Student: The target is an LprI-like N-terminal domain-containing protein (lysozyme inhibitor type) from Gammaproteobacteria: MMLKFVIYSALSFVISLVHASDMKMADNCTMSGSQADMTECAAQQHHKQKVILNNAFEEVLAIAKSKNQGFGPQIDNIQSSQNAWEQYAEQDCQLLMTWGGSIASMQYHLCMTEHYKQRQKSIQAYICHPALGPCTQ

The starting nanobody, numbered sequentially along its chain, is: QVQLVESGGGLVQPGGSLRLSCAASGFTFSDYAMNWYRQVPGQGLEWVTSILNSGSTIYADSVKGRFTVSRDNPKSTVSLQMNSLKPEDTGVYYCMAMNERSITDKHWGQGTQVTVSS

Predicted complex (target, then binder):
Amino acid sequence: MMLKFVIYSALSFVISLVHASDMKMADNCTMSGSQADMTECAAQQHHKQKVILNNAFEEVLAIAKSKNQGFGPQIDNIQSSQNAWEQYAEQDCQLLMTWGGSIASMQYHLCMTEHYKQRQKSIQAYICHPALGPCTQ
Amino acid sequence: QVQLVESGGGLVQPGGSLRLSCAASGFTFSDYAMNWYRQVPGQGLEWVTSILNSGSTIYADSVKGRFTVSRDNPKSTVSLQMNSLKPEDTGVYYCMAMNERSITDKHWGQGTQVTVSS
């Protein structure tokens, strides 16, 4: 397990270095420098992804409200699903903090960022279903 | 109980400046990231900038270098300094508090009008 992680980490690091100028946050950060610098950059990426998901979730709620047919996902259930998912994601990423060390906070933020990215894709299922015809947005 | 009140909007000529303020009450301000959004006429709601509870800032590409967000936790306020204003910056500006751990725990202000016009 550790040898496989080391190998994959090295490959990921090389890829990140090749795209360093393209991967810097438009705002203020790159995943480079001290551990404190990288942790802050990861926190900014995490928040940026939260903003992206919030905007997408508000659009899903608005579309679900306009298409309310009395069947399929209802607004309250969509909101409850989101709350349960976010609690799960938080707990899942907190497990990385239990290993400790100066890298722990950064790993937490990167973990949360990936959860938010995947959730952005998943919430489309609440307003897109074959029973409603073609999904266009 | 929770309130966010924006102020400082108005009419300004292109190239001018405005400073918006948002006063918060009814929650633990330091636990929230503060966000500015704007509603541009004929368009949807657009994210402008965020300031994390750590003080770290993030800007939309369209405002970077022209706008500066800051927060004063003891006073429970967030401010937006807007310089080099363009007609495209015209809109209603809203502050929004978002809990660092949950996007569903968020609060919106009422908005303040910014008009950039010759």

Tutor: All the structures and binding effects we discuss are computed predictions, not measurements.

Student: The binder's R101, in CDR3, only grazes target K50, E86 and E90. Does R101L help or harm binding?

Tutor: It is predicted to harm it, and the mutant has no reliable pose. Arginine may offer useful charge near those glutamates, which leucine cannot supply.

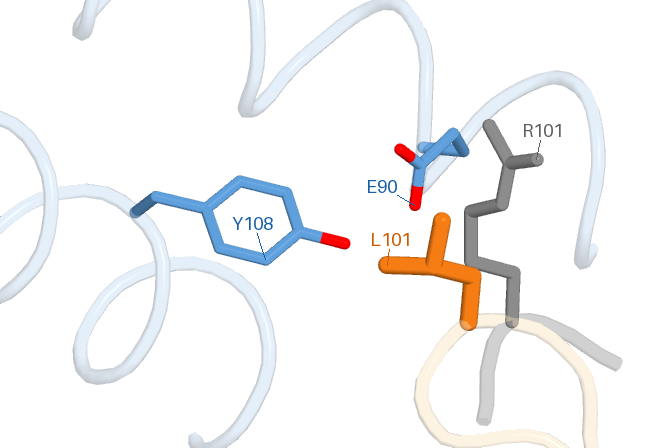
R101L near target E90 and Y108, with the old side chain gray, the new one orange and target residues blue. Here and below, any dashes link polar atoms that lie close in one sampled model; the description keeps to bonds found in a majority of the models.

Student: In CDR2, S56 hydrogen-bonds to target E40 and Q44 and rests against E40. Is S56N harmful or helpful to the complex?

Tutor: Harmful, by prediction, with the binder's placement left uncertain. Asparagine is also polar, but its longer side chain may not reproduce serine's bonding geometry.

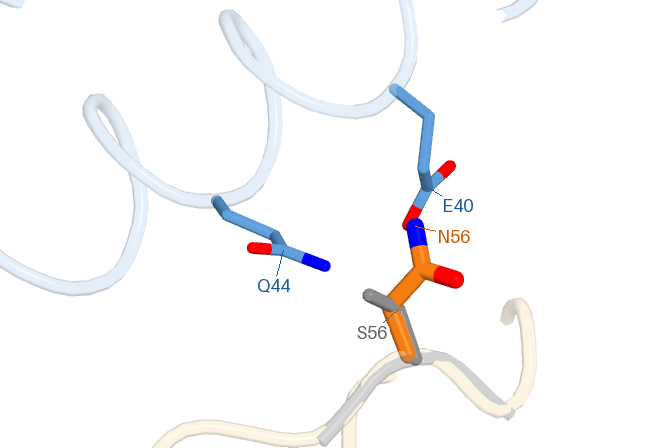
S56N beside target E40 and Q44, overlaid on the parent's pose.

Student: I58, also in CDR2, packs against target Q44, H47 and K48. Would I58R count as affinity-maturing?

Tutor: No, predicted affinity erodes sharply, and no dependable pose emerges. The swap probably sacrifices hydrophobic packing while bringing positive charge close to K48.

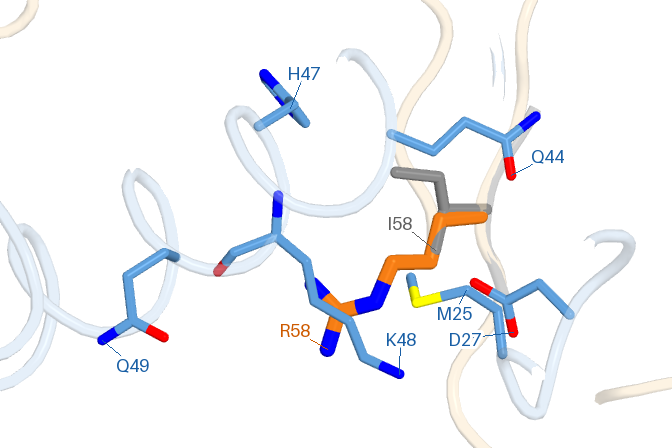
I58R near target Q44, H47 and K48, overlaid on the parent's pose.

Student: CDR2's S50 hydrogen-bonds to target H47 and packs against it. Tell me plainly whether S50T helps or harms.

Tutor: It harms modelled binding badly, leaving no trustworthy arrangement. Threonine keeps the hydroxyl, but its extra methyl may crowd H47 or turn that hydroxyl away.

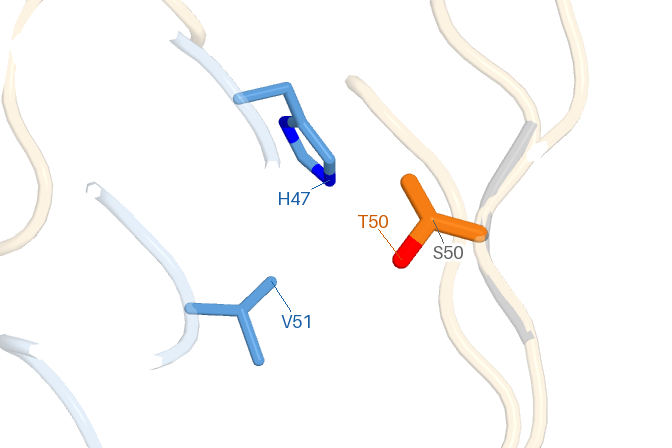
S50T beside target H47 and V51, overlaid on the parent's pose.

Student: Take S50L/L52V/I58E, all in CDR2. Besides the S50 and I58 contacts, L52 lies against target A43 and H47. Harmful or helpful?

Tutor: Harmful, the prediction says. The binder shifts: L50 meets target V51, V52 keeps only H47, and E58 packs on M25 and K48, forming a salt bridge with the latter. Despite new contacts elsewhere, hydrogen bonds from binder N35 and S50 to H47, S56 to Q44 and T104 to N83 disappear. Those losses may outweigh the gains, though no single swap can be blamed.

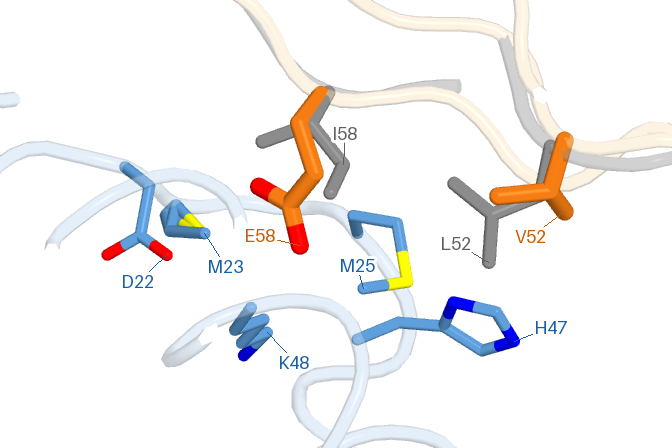
I58E and L52V near target M25, H47 and K48, with the parent overlaid on the new pose.

Student: K106 in CDR3 packs against and hydrogen-bonds to target N54, and forms a salt bridge with target E58. Does K106Q mature affinity?

Tutor: No, computed affinity stays about flat, so the parent stands. Glutamine keeps the N54 hydrogen bond but loses the packing and salt bridge, and binder T104 stops packing on N83. That charge pair seems dispensable, perhaps because water competes for it.

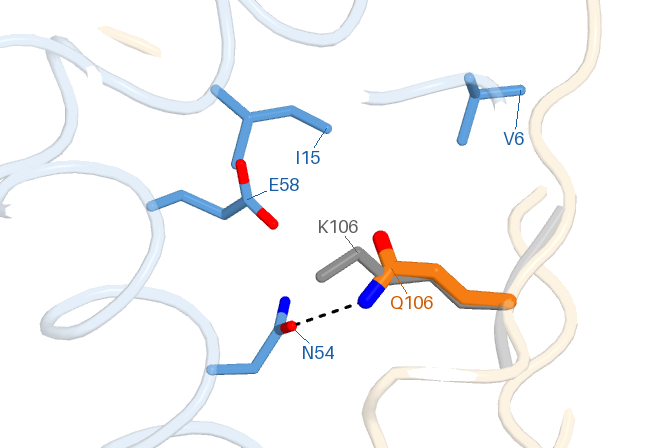
K106Q near target N54 and E58, with the parent overlaid on the new pose.

Student: Now S56R/N99G/I103Y. S56 has its bonds to target E40 and Q44. In CDR3, N99 brushes target K50, while I103 packs against K50, L53 and N54 and bonds through its backbone to E86. Help or harm?

Tutor: Harm is predicted, and the pose is unresolved. Tyrosine might overfill isoleucine's space, or arginine might disrupt serine's bonds, but this mutant cannot separate the causes.

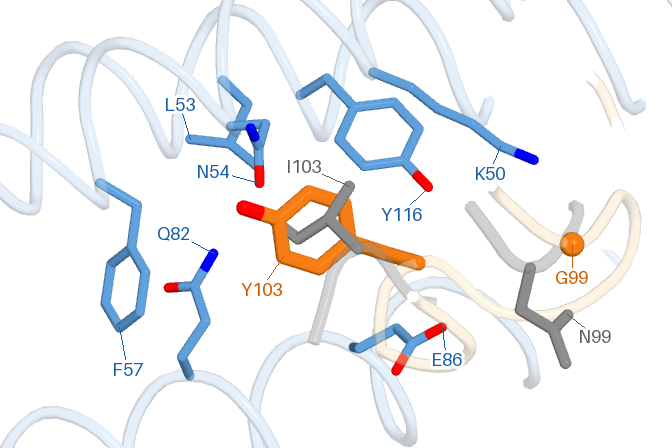
I103Y and N99G near target K50, L53, N54 and E86.

Student: In T57Y/N99T/R101V, the old residues make only glancing contacts: CDR2's T57 with target N28 and Q44, N99 with K50, and R101 with K50, E86 and E90. Is this harmful or helpful?

Tutor: Very harmful in the model, with no convincing docking. Such faint contacts don't explain the drop. Altered loop shape or the loss of arginine could contribute.

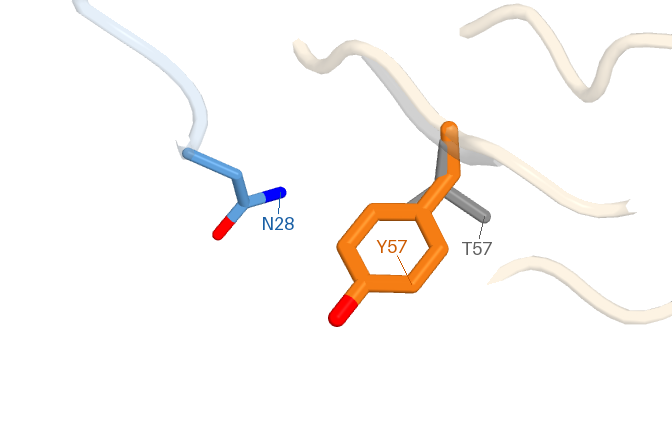
T57Y near target N28, overlaid on the parent's pose.

Student: S54K/S56W/I58F reworks CDR2, where S54 just reaches target E40, S56 bonds to E40 and Q44, and I58 lies on Q44, H47 and K48. Is it affinity-maturing?

Tutor: No, predicted affinity is about level, and we keep the parent. In a shifted pose, K54 finds no steady partner, W56 spreads over E40, A43, Q44 and H47, and F58 packs on H47 and K48. Binder N35 and S50 lose their hydrogen bonds to H47. Added packing may offset the lost polar contacts.

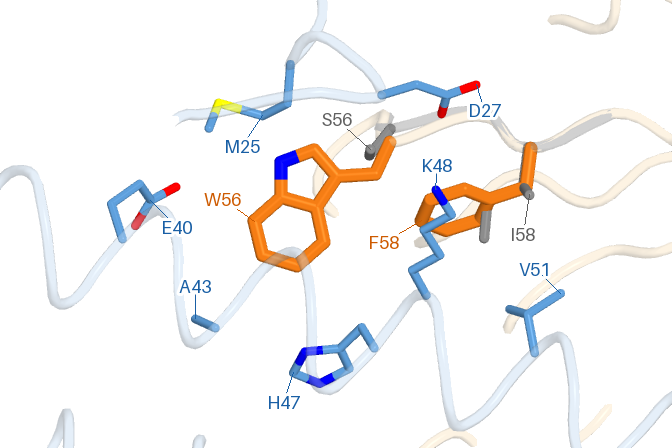
I58F and S56W near target E40, A43, H47 and K48, with the parent overlaid on the new pose.

Student: What about I58L alone, at that contact with target Q44, H47 and K48? Does it help or harm?

Tutor: It helps predicted binding and becomes the parent. Leucine keeps Q44 and H47 but lets go of K48. Binder L52 and S56 now pack on Q44, and S54 hydrogen-bonds to E40, although T104 loses its N83 contacts. Moving the side chain's branch outward plausibly lets CDR2 settle better against the helix.

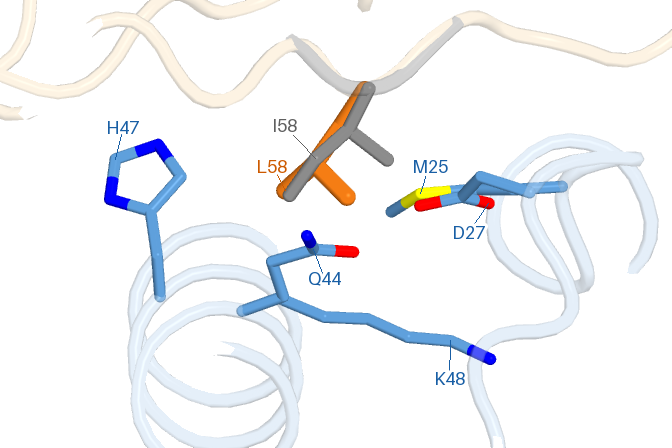
I58L near target Q44, H47 and K48, with the previous parent overlaid on the new pose.

Student: M96, at the base of CDR3, has only slight contact with target N54. Is M96Y harmful or helpful?

Tutor: Severely harmful, by prediction, and the binder cannot be placed with confidence. That light contact explains little. A rigid ring may disturb the loop's footing where flexible methionine fits.

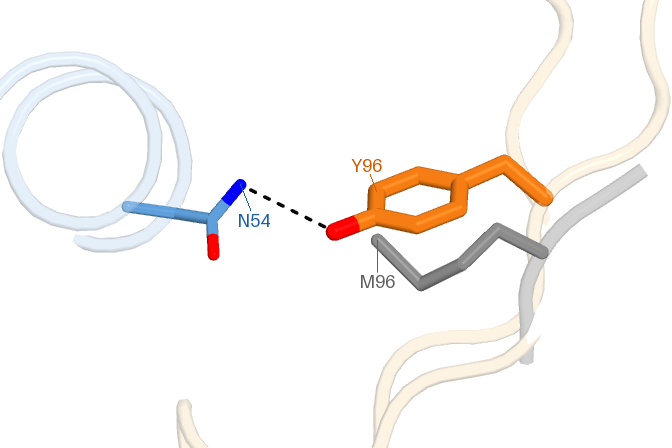
M96Y near target N54.

Student: The parent's L52 now lies against target A43, Q44 and H47. Would L52H mature affinity?

Tutor: No, it erodes modelled affinity. Histidine retains only H47, the pose moves, and binder N35 and S50 lose their bonds to H47. A salt bridge gained between binder E100 and target K50 doesn't rescue it. Leucine's nonpolar shape probably suits this patch better.

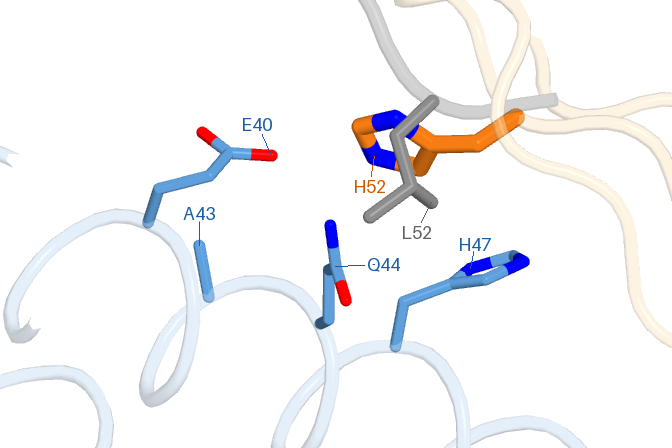
L52H near target E40, A43, Q44 and H47.

Student: I103 packs against target K50, L53 and N54, with its backbone bonded to E86. Does I103V help or harm?

Tutor: It is predicted to help, and joins I58L in the parent. Valine keeps K50, N54 and the backbone bond, and trades L53 for Y116. One carbon smaller, it may nestle more comfortably between the target's helices.

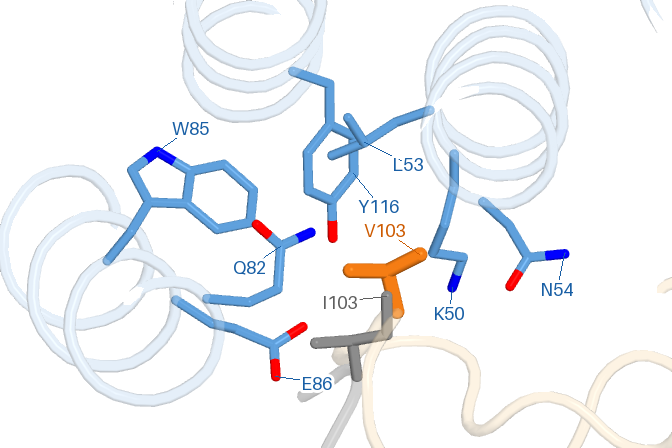
I103V among target K50, L53, N54, E86 and Y116.

Student: Next door, S102 hydrogen-bonds to target E86 and, through its backbone, to K50. Is S102G harmful or helpful?

Tutor: Harmful, as computed. Glycine only skims K50, E86 and Y116, and binder L52 loses target A43. In this parent, the two missing hydrogen bonds apparently go unreplaced.

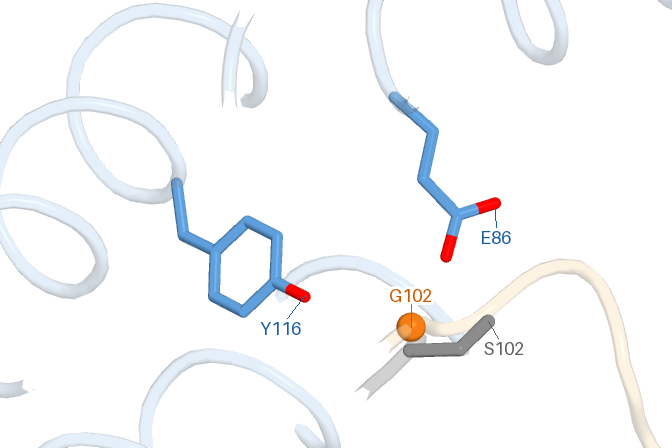
S102G near target E86 and Y116.

Student: N99 in the parent makes a backbone hydrogen bond to target K50. Would N99G alone be affinity-maturing?

Tutor: No, expected affinity falls. The bond survives, but the pose shifts and binder V103 stops packing on K50. Glycine may loosen the loop without gaining anything in this setting.

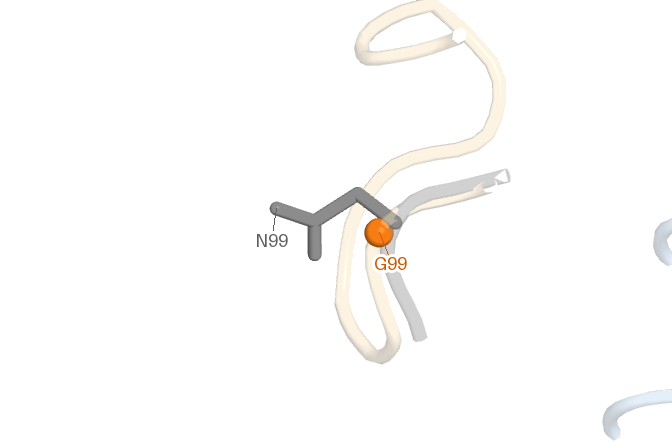
N99G, with no target residue close enough to be drawn.

Student: Consider S54T/N99G/S102G. S54 hydrogen-bonds to target E40, N99 to K50, and S102 to K50 and E86. Help or harm?

Tutor: It helps in the prediction, and all three swaps carry forward. T54 keeps the E40 bond and adds packing there, while the backbones of G99 and G102 bond to K50 and E86 respectively. The pose shifts, and although V103 loses K50, binder E100 now packs on target E90 and Y108 and hydrogen-bonds to Y108. Each glycine was unfavorable alone, so together they may permit a new loop shape, or threonine may compensate. We cannot credit any one swap.

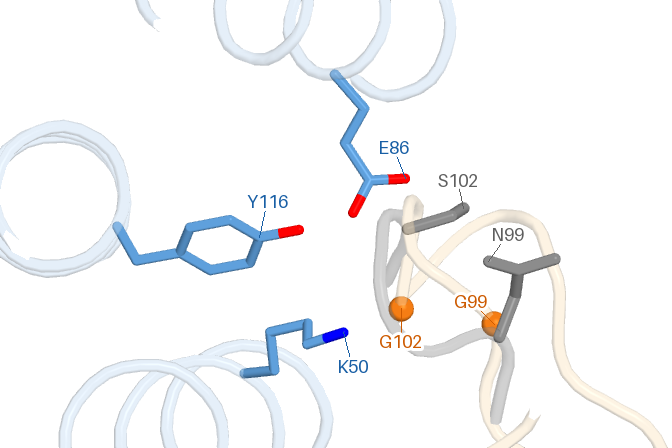
S102G and N99G near target K50, E86 and Y116.

Student: Which design is best overall?

Tutor: That one, S54T/I58L/N99G/S102G/I103V relative to the start. Its predicted binding is far better, and its interface is modelled with confidence: QVQLVESGGGLVQPGGSLRLSCAASGFTFSDYAMNWYRQVPGQGLEWVTSILNTGSTLYADSVKGRFTVSRDNPKSTVSLQMNSLKPEDTGVYYCMAMGERGVTDKHWGQGTQVTVSS

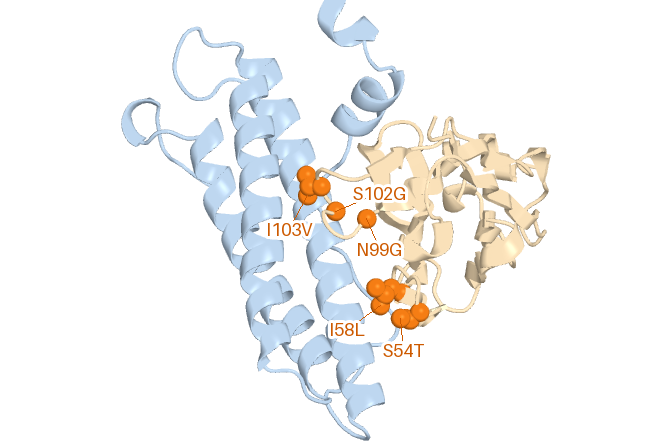
The whole final complex, with the target pale blue, the binder pale orange and the changed side chains as orange spheres.

Student: So what does this target want from a binder?

Tutor: Along the target helix bearing E40, Q44 and H47, the predictions favor small hydroxyl side chains alongside aliphatic ones. Binder T54 and S56 bond to E40, S56 also to Q44, and S50 and N35 to H47, while leucines at 52 and 58 supply packing. Aromatics at 56 and 58 only break even, within a combination.

In CDR3, they favor a compact hydrophobe at 103, which ends up among target L53, N54, F57, Q82 and E86, and backbone bonds to K50 and E86. Binder E100 reaches Y108, R101 forms a salt bridge with E90, and T104 bonds to E86. Position 106 bonds to N54 as either lysine or glutamine. Further support, untested by swaps, comes from binder Y37 at target N55, W47 at M23 and V51, and Y59, D61 and K64 along the target's K24 to D27 loop.

The predictions argue against threonine at 50, histidine at 52, asparagine at 56, arginine at 58, tyrosine at 96 and leucine at 101, so even lightly touching residues deserve care. They favor the glycines at 99 and 102 only as a pair accompanied by T54.